# Recognizing the loops of a DUF1871 protein with a helical minibinder

Loops that mix hydrophobic side chains with exposed backbone and nearby carboxylates pose an awkward chemical problem: a partner must cover the greasy surface without stranding polar groups away from water. A DUF1871 family protein from Acidiphilium presented such a site to a 69-residue minibinder.

Target sequence, possibly one domain of the protein: MTTDNEAISRLRKTVSDILWNDWDPIGISSFSNARDEYDAYVIPICRLLAARPDQAAIYDELVHLAQDIIGLDTVDADSTSKAARKLYLLTV

Starting binder: QTEAEEAVLAFIELAIKAGDRRALLRAAKYFLKMFQRSRQEDGEESEEEAERYLELYREAKDAFARLQQ

Co-folded model of the target and the binder:
Amino acid sequence: MTTDNEAISRLRKTVSDILWNDWDPIGISSFSNARDEYDAYVIPICRLLAARPDQAAIYDELVHLAQDIIGLDTVDADSTSKAARKLYLLTV
Amino acid sequence: QTEAEEAVLAFIELAIKAGDRRALLRAAKYFLKMFQRSRQEDGEESEEEAERYLELYREAKDAFARLQQ
């Protein structure tokens, strides 16, 4: 196992945990059987983070995923801001 | 399962057989809205209803994705 491969796996797990525990725009974190619901967004978000975005760009991507991809009418700004900050901190 | 739930599951199977991806996408978005309405209500009955809509949402979404390529 290479250090790069281990680091990528750790990053993906950390992103998955942030999306589930902090973001959770659908509000499903109490339904453990749905734990993988946001996993389709992990790799796209990792690619965004590799571009070293500012926090606002991460926030806007999360809003886009919630409203345009998932289809939610409204998005909780507090949880989305918290998730965006945690994701941003992974890049510094 | 309720009679309405059985009818929805049968609709999902028919949409899969027909390759009707738009029908599956519409079903998924409908179930997502019903899930959110159920979560806004208090009580154990609303929790069970929300869980059923979440399952239907995920089934329709997964079927839509499988028909993509």

All structures and binding effects described here were computed, so however plausible, they remain predictions.

The binder initially engaged the target through its second helix (Leu32, Phe35, Arg39) and its third (Glu47, Glu51, Leu54, Tyr57, Arg58, Lys61). A script introduced mutations in pairs, and each candidate was compared with the working design, the best obtained up to that point.

## p.Arg39Met + p.Glu47Arg

Once p.Arg39Met + p.Glu47Arg was made, the predicted interaction with the target was strengthened. On helix 2, methionine kept arginine's contact with target Phe31 but gave up a hydrogen bond to the Gly27 backbone. On helix 3, Arg47 lay against Phe31 as glutamate had, and also hydrogen-bonded to the backbone and side chain of target Ser30. Its reach and donor groups plausibly suited this loop. Both mutations entered the working design.

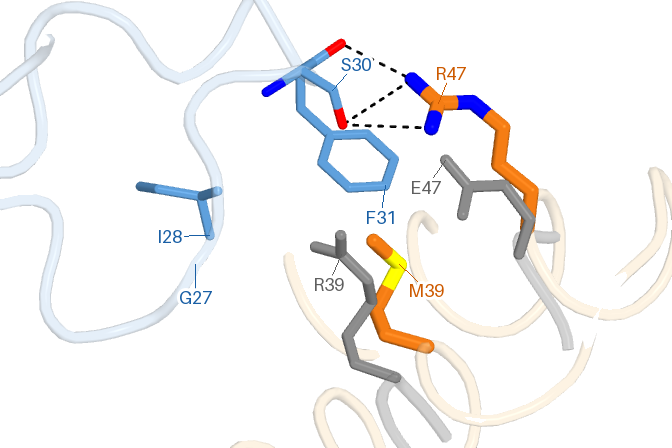
The p.Arg39Met + p.Glu47Arg mutations beside target Gly27, Ile28, Ser30 and Phe31, with old side chains gray, new ones orange and target residues blue. The close-ups each come from a single predicted structure, whose polar contacts are dashed; the text counts only contacts that most of the models share.

## p.Arg47Glu + p.Leu67Ala

Against the working design, p.Arg47Glu + p.Leu67Ala likely lost on predicted binding. The restored glutamate made no hydrogen bonds to target Ser30 and only grazed Phe31. Binder position 67 had no stable target contact in either form, so the loss probably reflected the removal of Arg47.

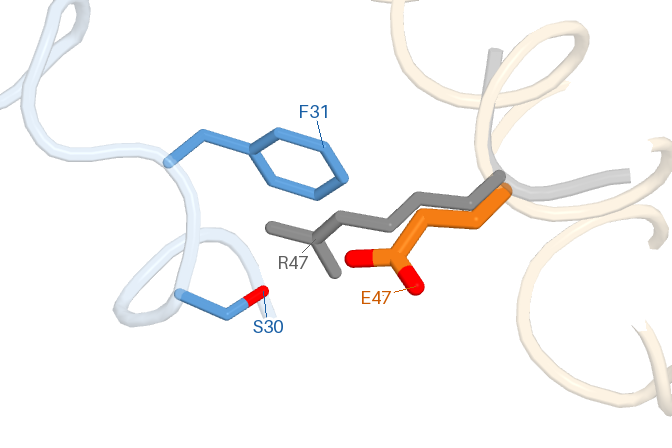
The p.Arg47Glu mutation with target Ser30 and Phe31.

## p.Met39Gln + p.Glu51Lys

Our calculations indicated that p.Met39Gln + p.Glu51Lys disfavored complex formation. Gln39 recovered the hydrogen bond to the target's Gly27 backbone but left Phe31, apparently a poor exchange. Lys51 still touched that ring despite the reversed charge, while binder Arg58 lost its bond to the target's Asn33 backbone.

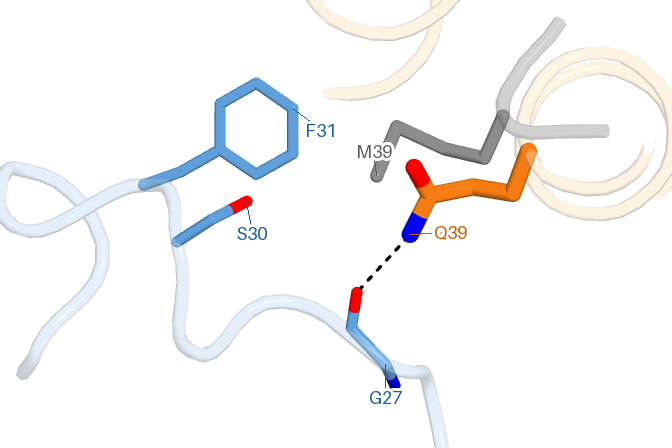
The p.Met39Gln mutation near target Gly27, Ser30 and Phe31.

## p.Gln36Met + p.Leu54Arg

The predicted binding outcome for p.Gln36Met + p.Leu54Arg was a large loss, and no reliable complex emerged. Binder Gln36 had merely brushed the target, whereas Leu54 had nestled against target Ile28 and Phe31. Forcing a charge into that hydrophobic contact seemed the likelier cause.

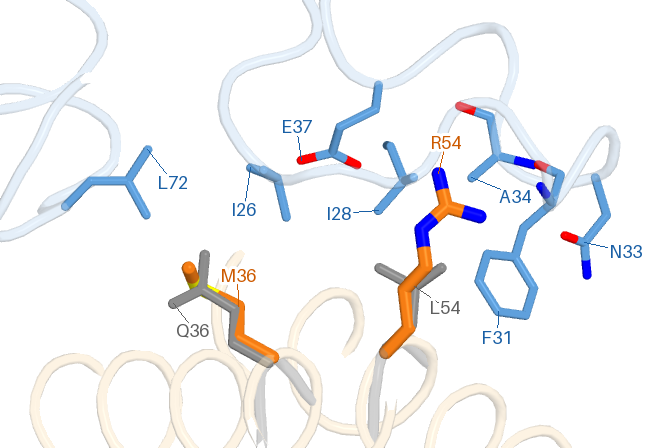
The p.Gln36Met + p.Leu54Arg candidate laid onto the earlier pose, with target Ile26, Ile28, Phe31, Asn33, Ala34, Glu37 and Leu72.

## p.Glu51Tyr + p.Arg58Lys

Following p.Glu51Tyr + p.Arg58Lys, the complex showed severely impaired binding in the model, with no trustworthy placement. Arg58 had formed salt bridges with target Asp36 and Glu37 while bonding to the Asn33 backbone. Lysine retained the charge but lacked the broad guanidinium that can span several acceptors. Tyr51 may also have crowded target Phe31.

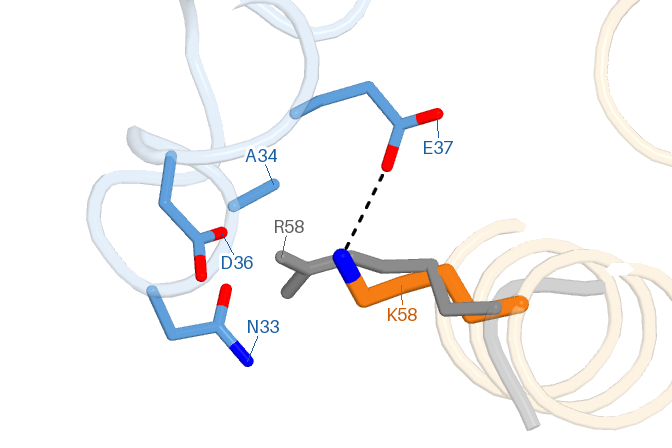
The p.Arg58Lys mutation with target Asn33, Ala34, Asp36 and Glu37.

## p.Phe35Met + p.Leu54Val

Once p.Phe35Met + p.Leu54Val was made, the modelled interaction was badly undermined. Phe35 had covered target Ile26, Gly27, Ile28 and Phe31, whereas methionine reached only Phe31. Val54 kept leucine's partners, but binder Arg47 and Arg58 each lost hydrogen bonding, and new contacts elsewhere did not compensate. Hydrophobicity without the matching shape appeared insufficient.

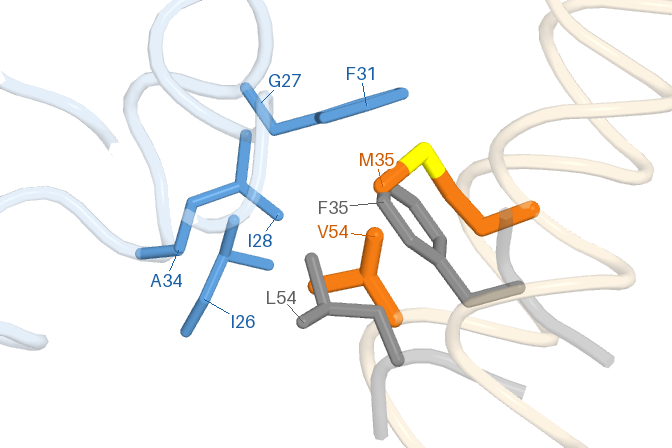
The p.Phe35Met + p.Leu54Val mutations with target Ile26, Gly27, Ile28, Phe31 and Ala34.

## p.Met39Val + p.Ala50Leu

Against the working design, p.Met39Val + p.Ala50Leu was predicted to lose on binding. The short Val39 lost contact with target Phe31. Leu50 pressed on that ring where alanine had hardly reached it, but binder Arg47 lost its bond to the Ser30 side chain. Added bulk on helix 3 apparently could not replace methionine's reach from helix 2.

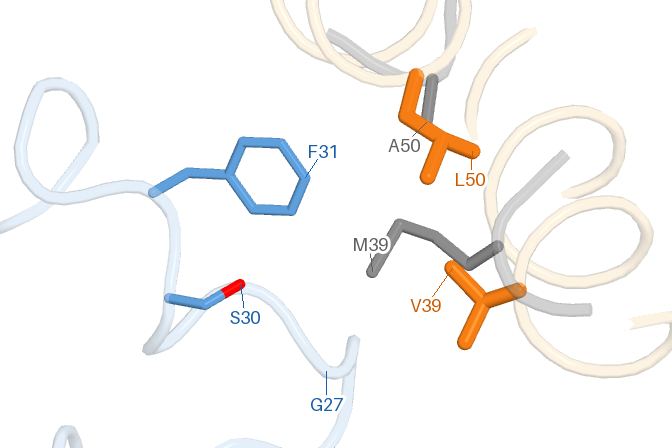
The p.Met39Val + p.Ala50Leu mutations near target Gly27, Ser30 and Phe31.

## p.Phe35Ser + p.Met39Val

Our calculations indicated that p.Phe35Ser + p.Met39Val strongly disfavored complex formation, leaving the binding mode unresolved. Both original side chains had rested on target Phe31. Since Val39 had just accompanied a milder loss, replacing the broad Phe35 ring with a small hydroxyl side chain probably did much of the damage.

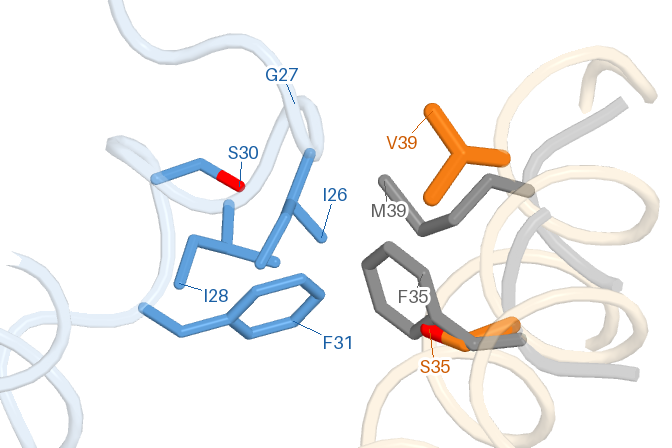
The p.Phe35Ser + p.Met39Val mutations with target Ile26, Gly27, Ile28, Ser30 and Phe31.

## p.Leu54Val + p.Lys61Asn

The computed binding outcome for p.Leu54Val + p.Lys61Asn was a heavy loss. This time Val54 touched target Ile28 but missed Phe31, and neutral Asn61 forfeited lysine's salt bridge to target Glu37. Binder Arg58 again released the Asn33 backbone. Both Val54 candidates had fared badly, suggesting that this position needed leucine's extra length.

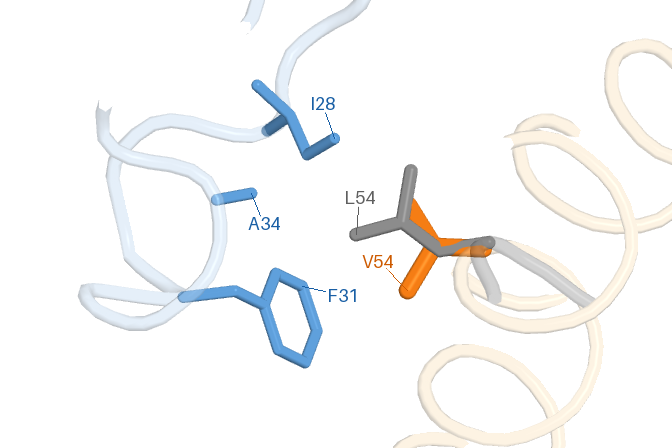
The p.Leu54Val mutation with target Ile28, Phe31 and Ala34.

## p.Leu32Ser + p.Lys33Leu

Following p.Leu32Ser + p.Lys33Leu, predicted binding was impaired. Leu32 had packed against target Ile26 and Leu72, while serine only skimmed Ile70 and Leu72. Leu33 gained contact with target Leu72 and Asp73, and binder Gln36 found backbone hydrogen bonds, but these seemingly did not repay the lost hydrophobic cover.

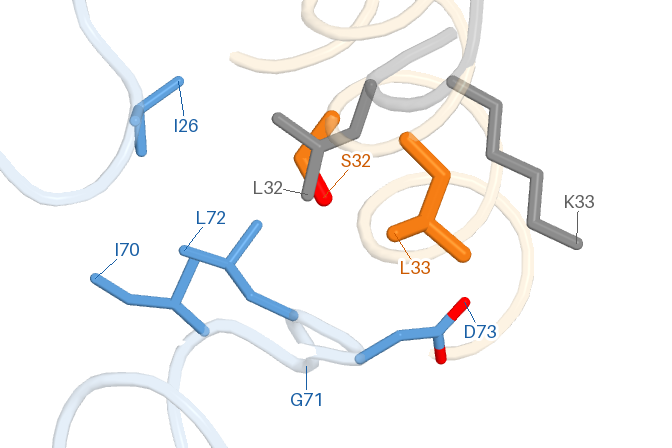
The p.Leu32Ser + p.Lys33Leu mutations with target Ile26, Ile70, Gly71, Leu72 and Asp73.

## p.Tyr57Lys + p.Lys61Ala

Once p.Tyr57Lys + p.Lys61Ala was made, the predicted interaction was sharply weakened and the docking became uncertain. The pair removed both an aromatic ring from target Ile26 and the lysine that had paired with Glu37. The charged, flexible Lys57 was presumably a poor cover for isoleucine.

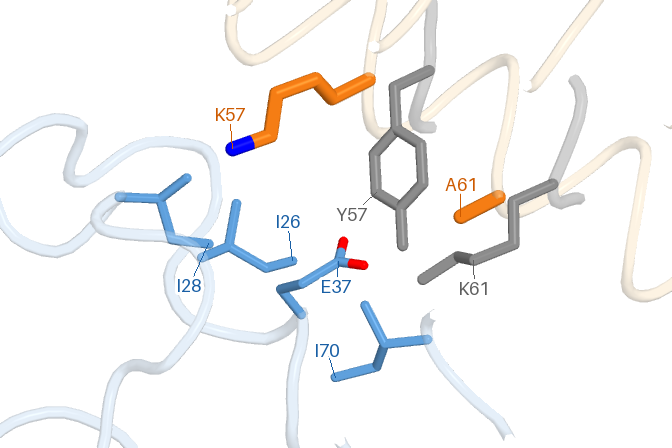
The p.Tyr57Lys + p.Lys61Ala candidate laid onto the earlier pose, with target Ile26, Ile28, Glu37 and Ile70.

## p.Lys29Pro + p.Lys61Ser

Against the working design, p.Lys29Pro + p.Lys61Ser likely lost on modelled binding. Ser61 could not keep the salt bridge to target Glu37, and Pro29 gave up a faint contact with Gly71. Proline may also have distorted helix 2, so the cost could not be assigned to the salt bridge alone.

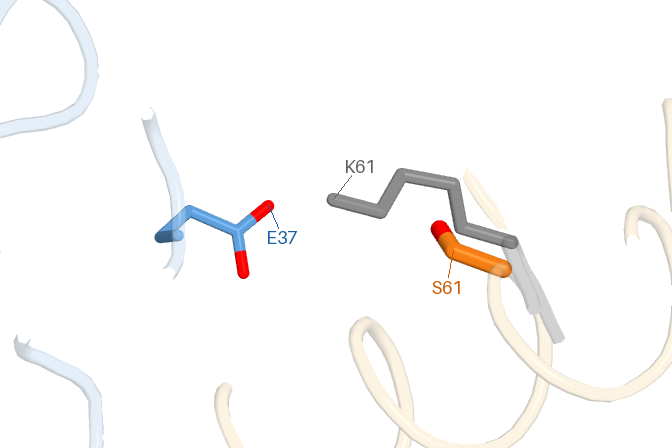
The p.Lys61Ser mutation with target Glu37.

## p.Met39Glu + p.Tyr57His

Our calculations indicated that p.Met39Glu + p.Tyr57His greatly disfavored complex formation, yielding no dependable arrangement. A carboxylate replaced the thioether beside target Phe31, and a smaller, more polar ring replaced tyrosine on Ile26. Either could have spoiled the hydrophobic packing.

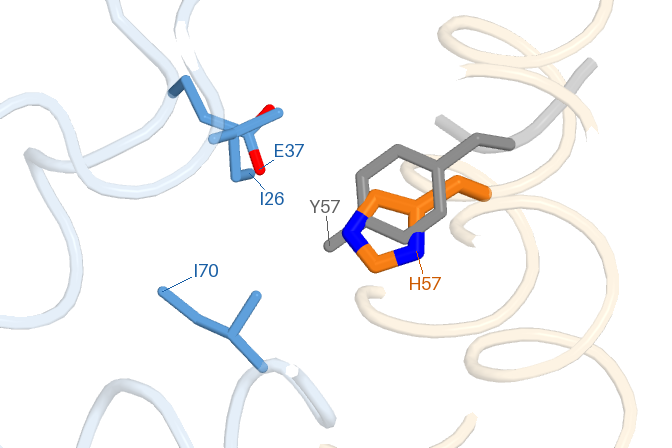
The p.Tyr57His mutation with target Ile26, Glu37 and Ile70.

## p.Leu32Met + p.Glu51Met

The predicted binding outcome for p.Leu32Met + p.Glu51Met was a large loss. Met32 still met target Ile26 and Leu72, and Met51 still met Phe31, so local contacts did not explain the result. Elsewhere, binder Phe35 left Gly27, Tyr57 left Ile26 and Lys61 left Glu37, hinting at a shifted fit.

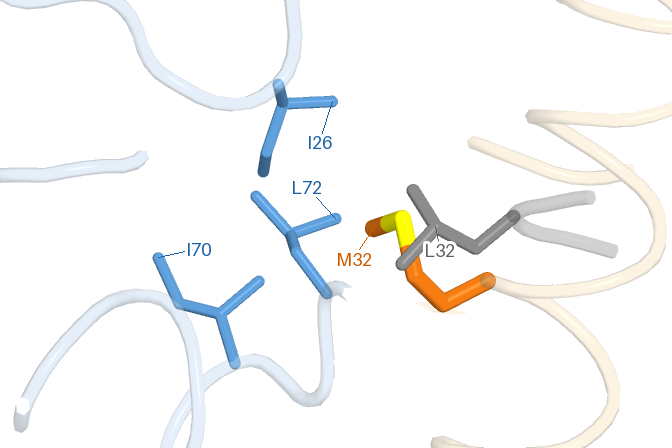
The p.Leu32Met mutation with target Ile26, Ile70 and Leu72.

## p.Leu54Tyr + p.Arg58Val

Following p.Leu54Tyr + p.Arg58Val, modelled binding was drastically impaired, and no convincing complex was found. Tyrosine may have been too bulky for leucine's place against target Ile28 and Phe31. Valine could reproduce neither arginine's salt bridges to target Asp36 and Glu37 nor its bond to Asn33.

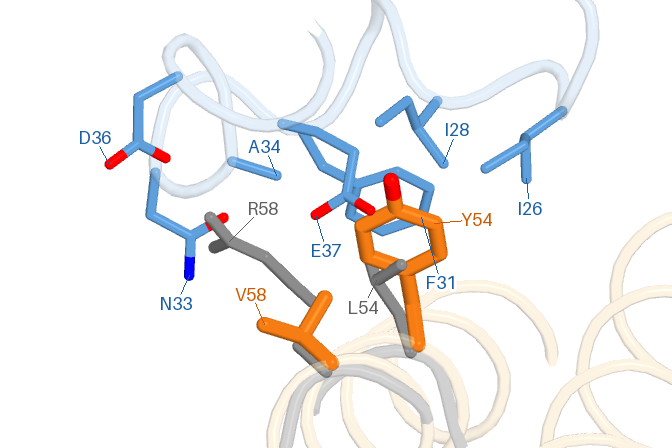
The p.Leu54Tyr + p.Arg58Val candidate laid onto the earlier pose, with target Ile26, Ile28, Phe31, Asn33, Ala34, Asp36 and Glu37.

## p.Lys33Arg + p.Gln36Phe

Once p.Lys33Arg + p.Gln36Phe was made, the predicted interaction was preserved at about its previous level. Phe36 turned glutamine's glancing contacts into packing on target Ile26 and Leu72, but binder Phe35 lost Gly27, and Arg33 dropped lysine's marginal contact with Asp73. These changes may have cancelled out. Neither mutation was retained.

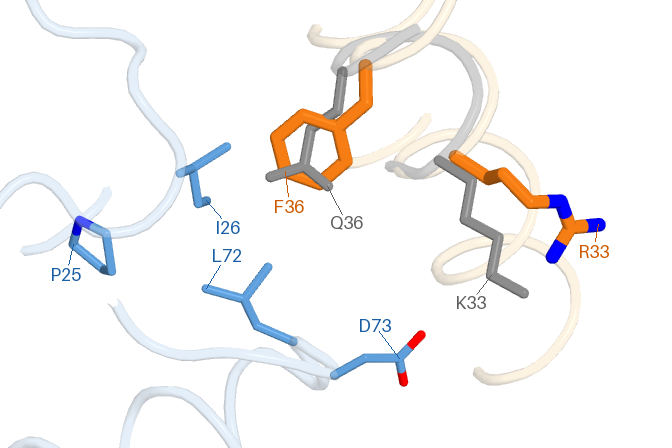
The p.Lys33Arg + p.Gln36Phe mutations with target Pro25, Ile26, Leu72 and Asp73.

## p.Leu25Phe + p.Phe64Leu

Against the working design, p.Leu25Phe + p.Phe64Leu likely won on predicted binding. Unlike leucine, Phe25 reached target Gly71, whose lack of a side chain lets a ring approach the backbone. Binder Lys29 also settled on Gly71, Leu32 gained Ile70, and Gln36 bonded to the Ile26 backbone, although the Lys61 salt bridge disappeared. Position 64 made no lasting target contact, but might have adjusted the helix packing. Both mutations were carried forward.

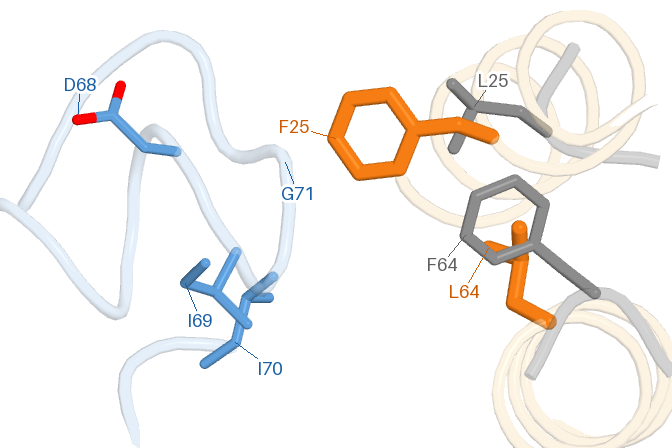
The p.Leu25Phe + p.Phe64Leu mutations with target Asp68, Ile69, Ile70 and Gly71.

## p.Leu32Tyr + p.Arg47Asn

Our calculations indicated that p.Leu32Tyr + p.Arg47Asn strongly disfavored complex formation, with no credible binding geometry. Leu32 had by then fitted among target Ile26, Ile70, Gly71 and Leu72, where tyrosine probably lacked room. Asparagine was likely too short to take over arginine's contacts with Ser30 and Phe31.

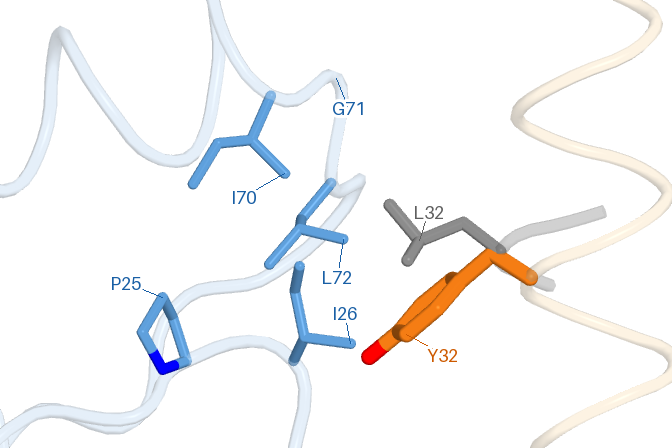
The p.Leu32Tyr mutation with target Pro25, Ile26, Ile70, Gly71 and Leu72.

## p.Gln36Lys + p.Glu55Asn

The predicted binding outcome for p.Gln36Lys + p.Glu55Asn was a gain. Lys36 kept glutamine's hydrogen bond to the target's Ile26 backbone and added packing against that residue. Position 55 had no persistent target contact before or after. Both mutations made the binder more positive, which may have suited the acidic site, and both were kept.

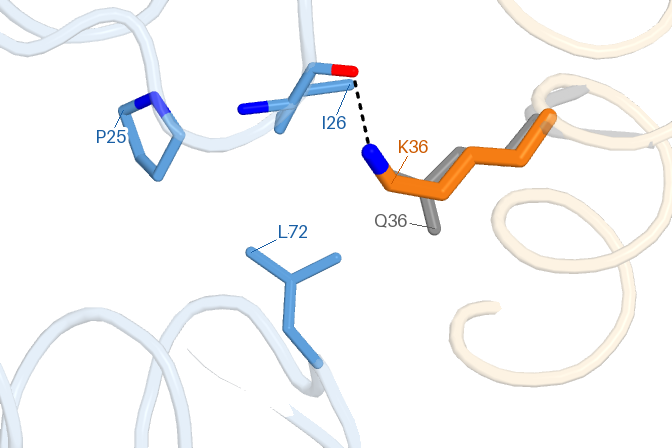
The p.Gln36Lys mutation with target Pro25, Ile26 and Leu72.

## The resulting design

The best design overall carried p.Leu25Phe + p.Gln36Lys + p.Arg39Met + p.Glu47Arg + p.Glu55Asn + p.Phe64Leu. It was predicted to bind far better than the starting binder, through a confidently modelled interface.

Final binder: QTEAEEAVLAFIELAIKAGDRRALFRAAKYFLKMFKRSMQEDGEESREEAERYLNLYREAKDALARLQQ

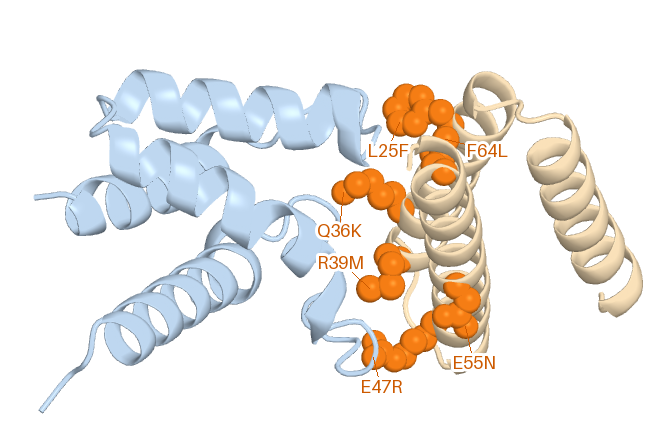
The whole final complex, with the target pale blue, the binder pale orange and side chains that differ from the start as orange spheres.

## What the target asked of a binder

The predictions favored a closely fitted hydrophobic center: binder Phe35 across the target loop from Ile26 to Phe31, Leu54 against Ile28 and Phe31, Tyr57 on Ile26, and Leu32 between Ile26 and the loop from Ile70 to Leu72. A long, nonpolar Met39 beside Phe31 and an aromatic Phe25 over Gly71 extended this surface.

Around it, the models favored long, basic side chains. Binder Arg58 engaged target Asp36, Glu37 and the Asn33 backbone, Arg47 held Ser30, and Lys36 bonded to the Ile26 backbone. In the final complex, Lys29 paired with target Asp73, while Lys61 bonded to the Ile69 backbone, so its earlier salt bridge to Glu37 appeared dispensable.

The calculations argued against shrinking, enlarging or charging the central residues, shortening Met39, and replacing Arg47 or Arg58. Even conservative exchanges, such as leucine to valine or arginine to lysine, accompanied large predicted losses. Because mutations always came in pairs, these preferences remained inferences, firmest where several candidates agreed.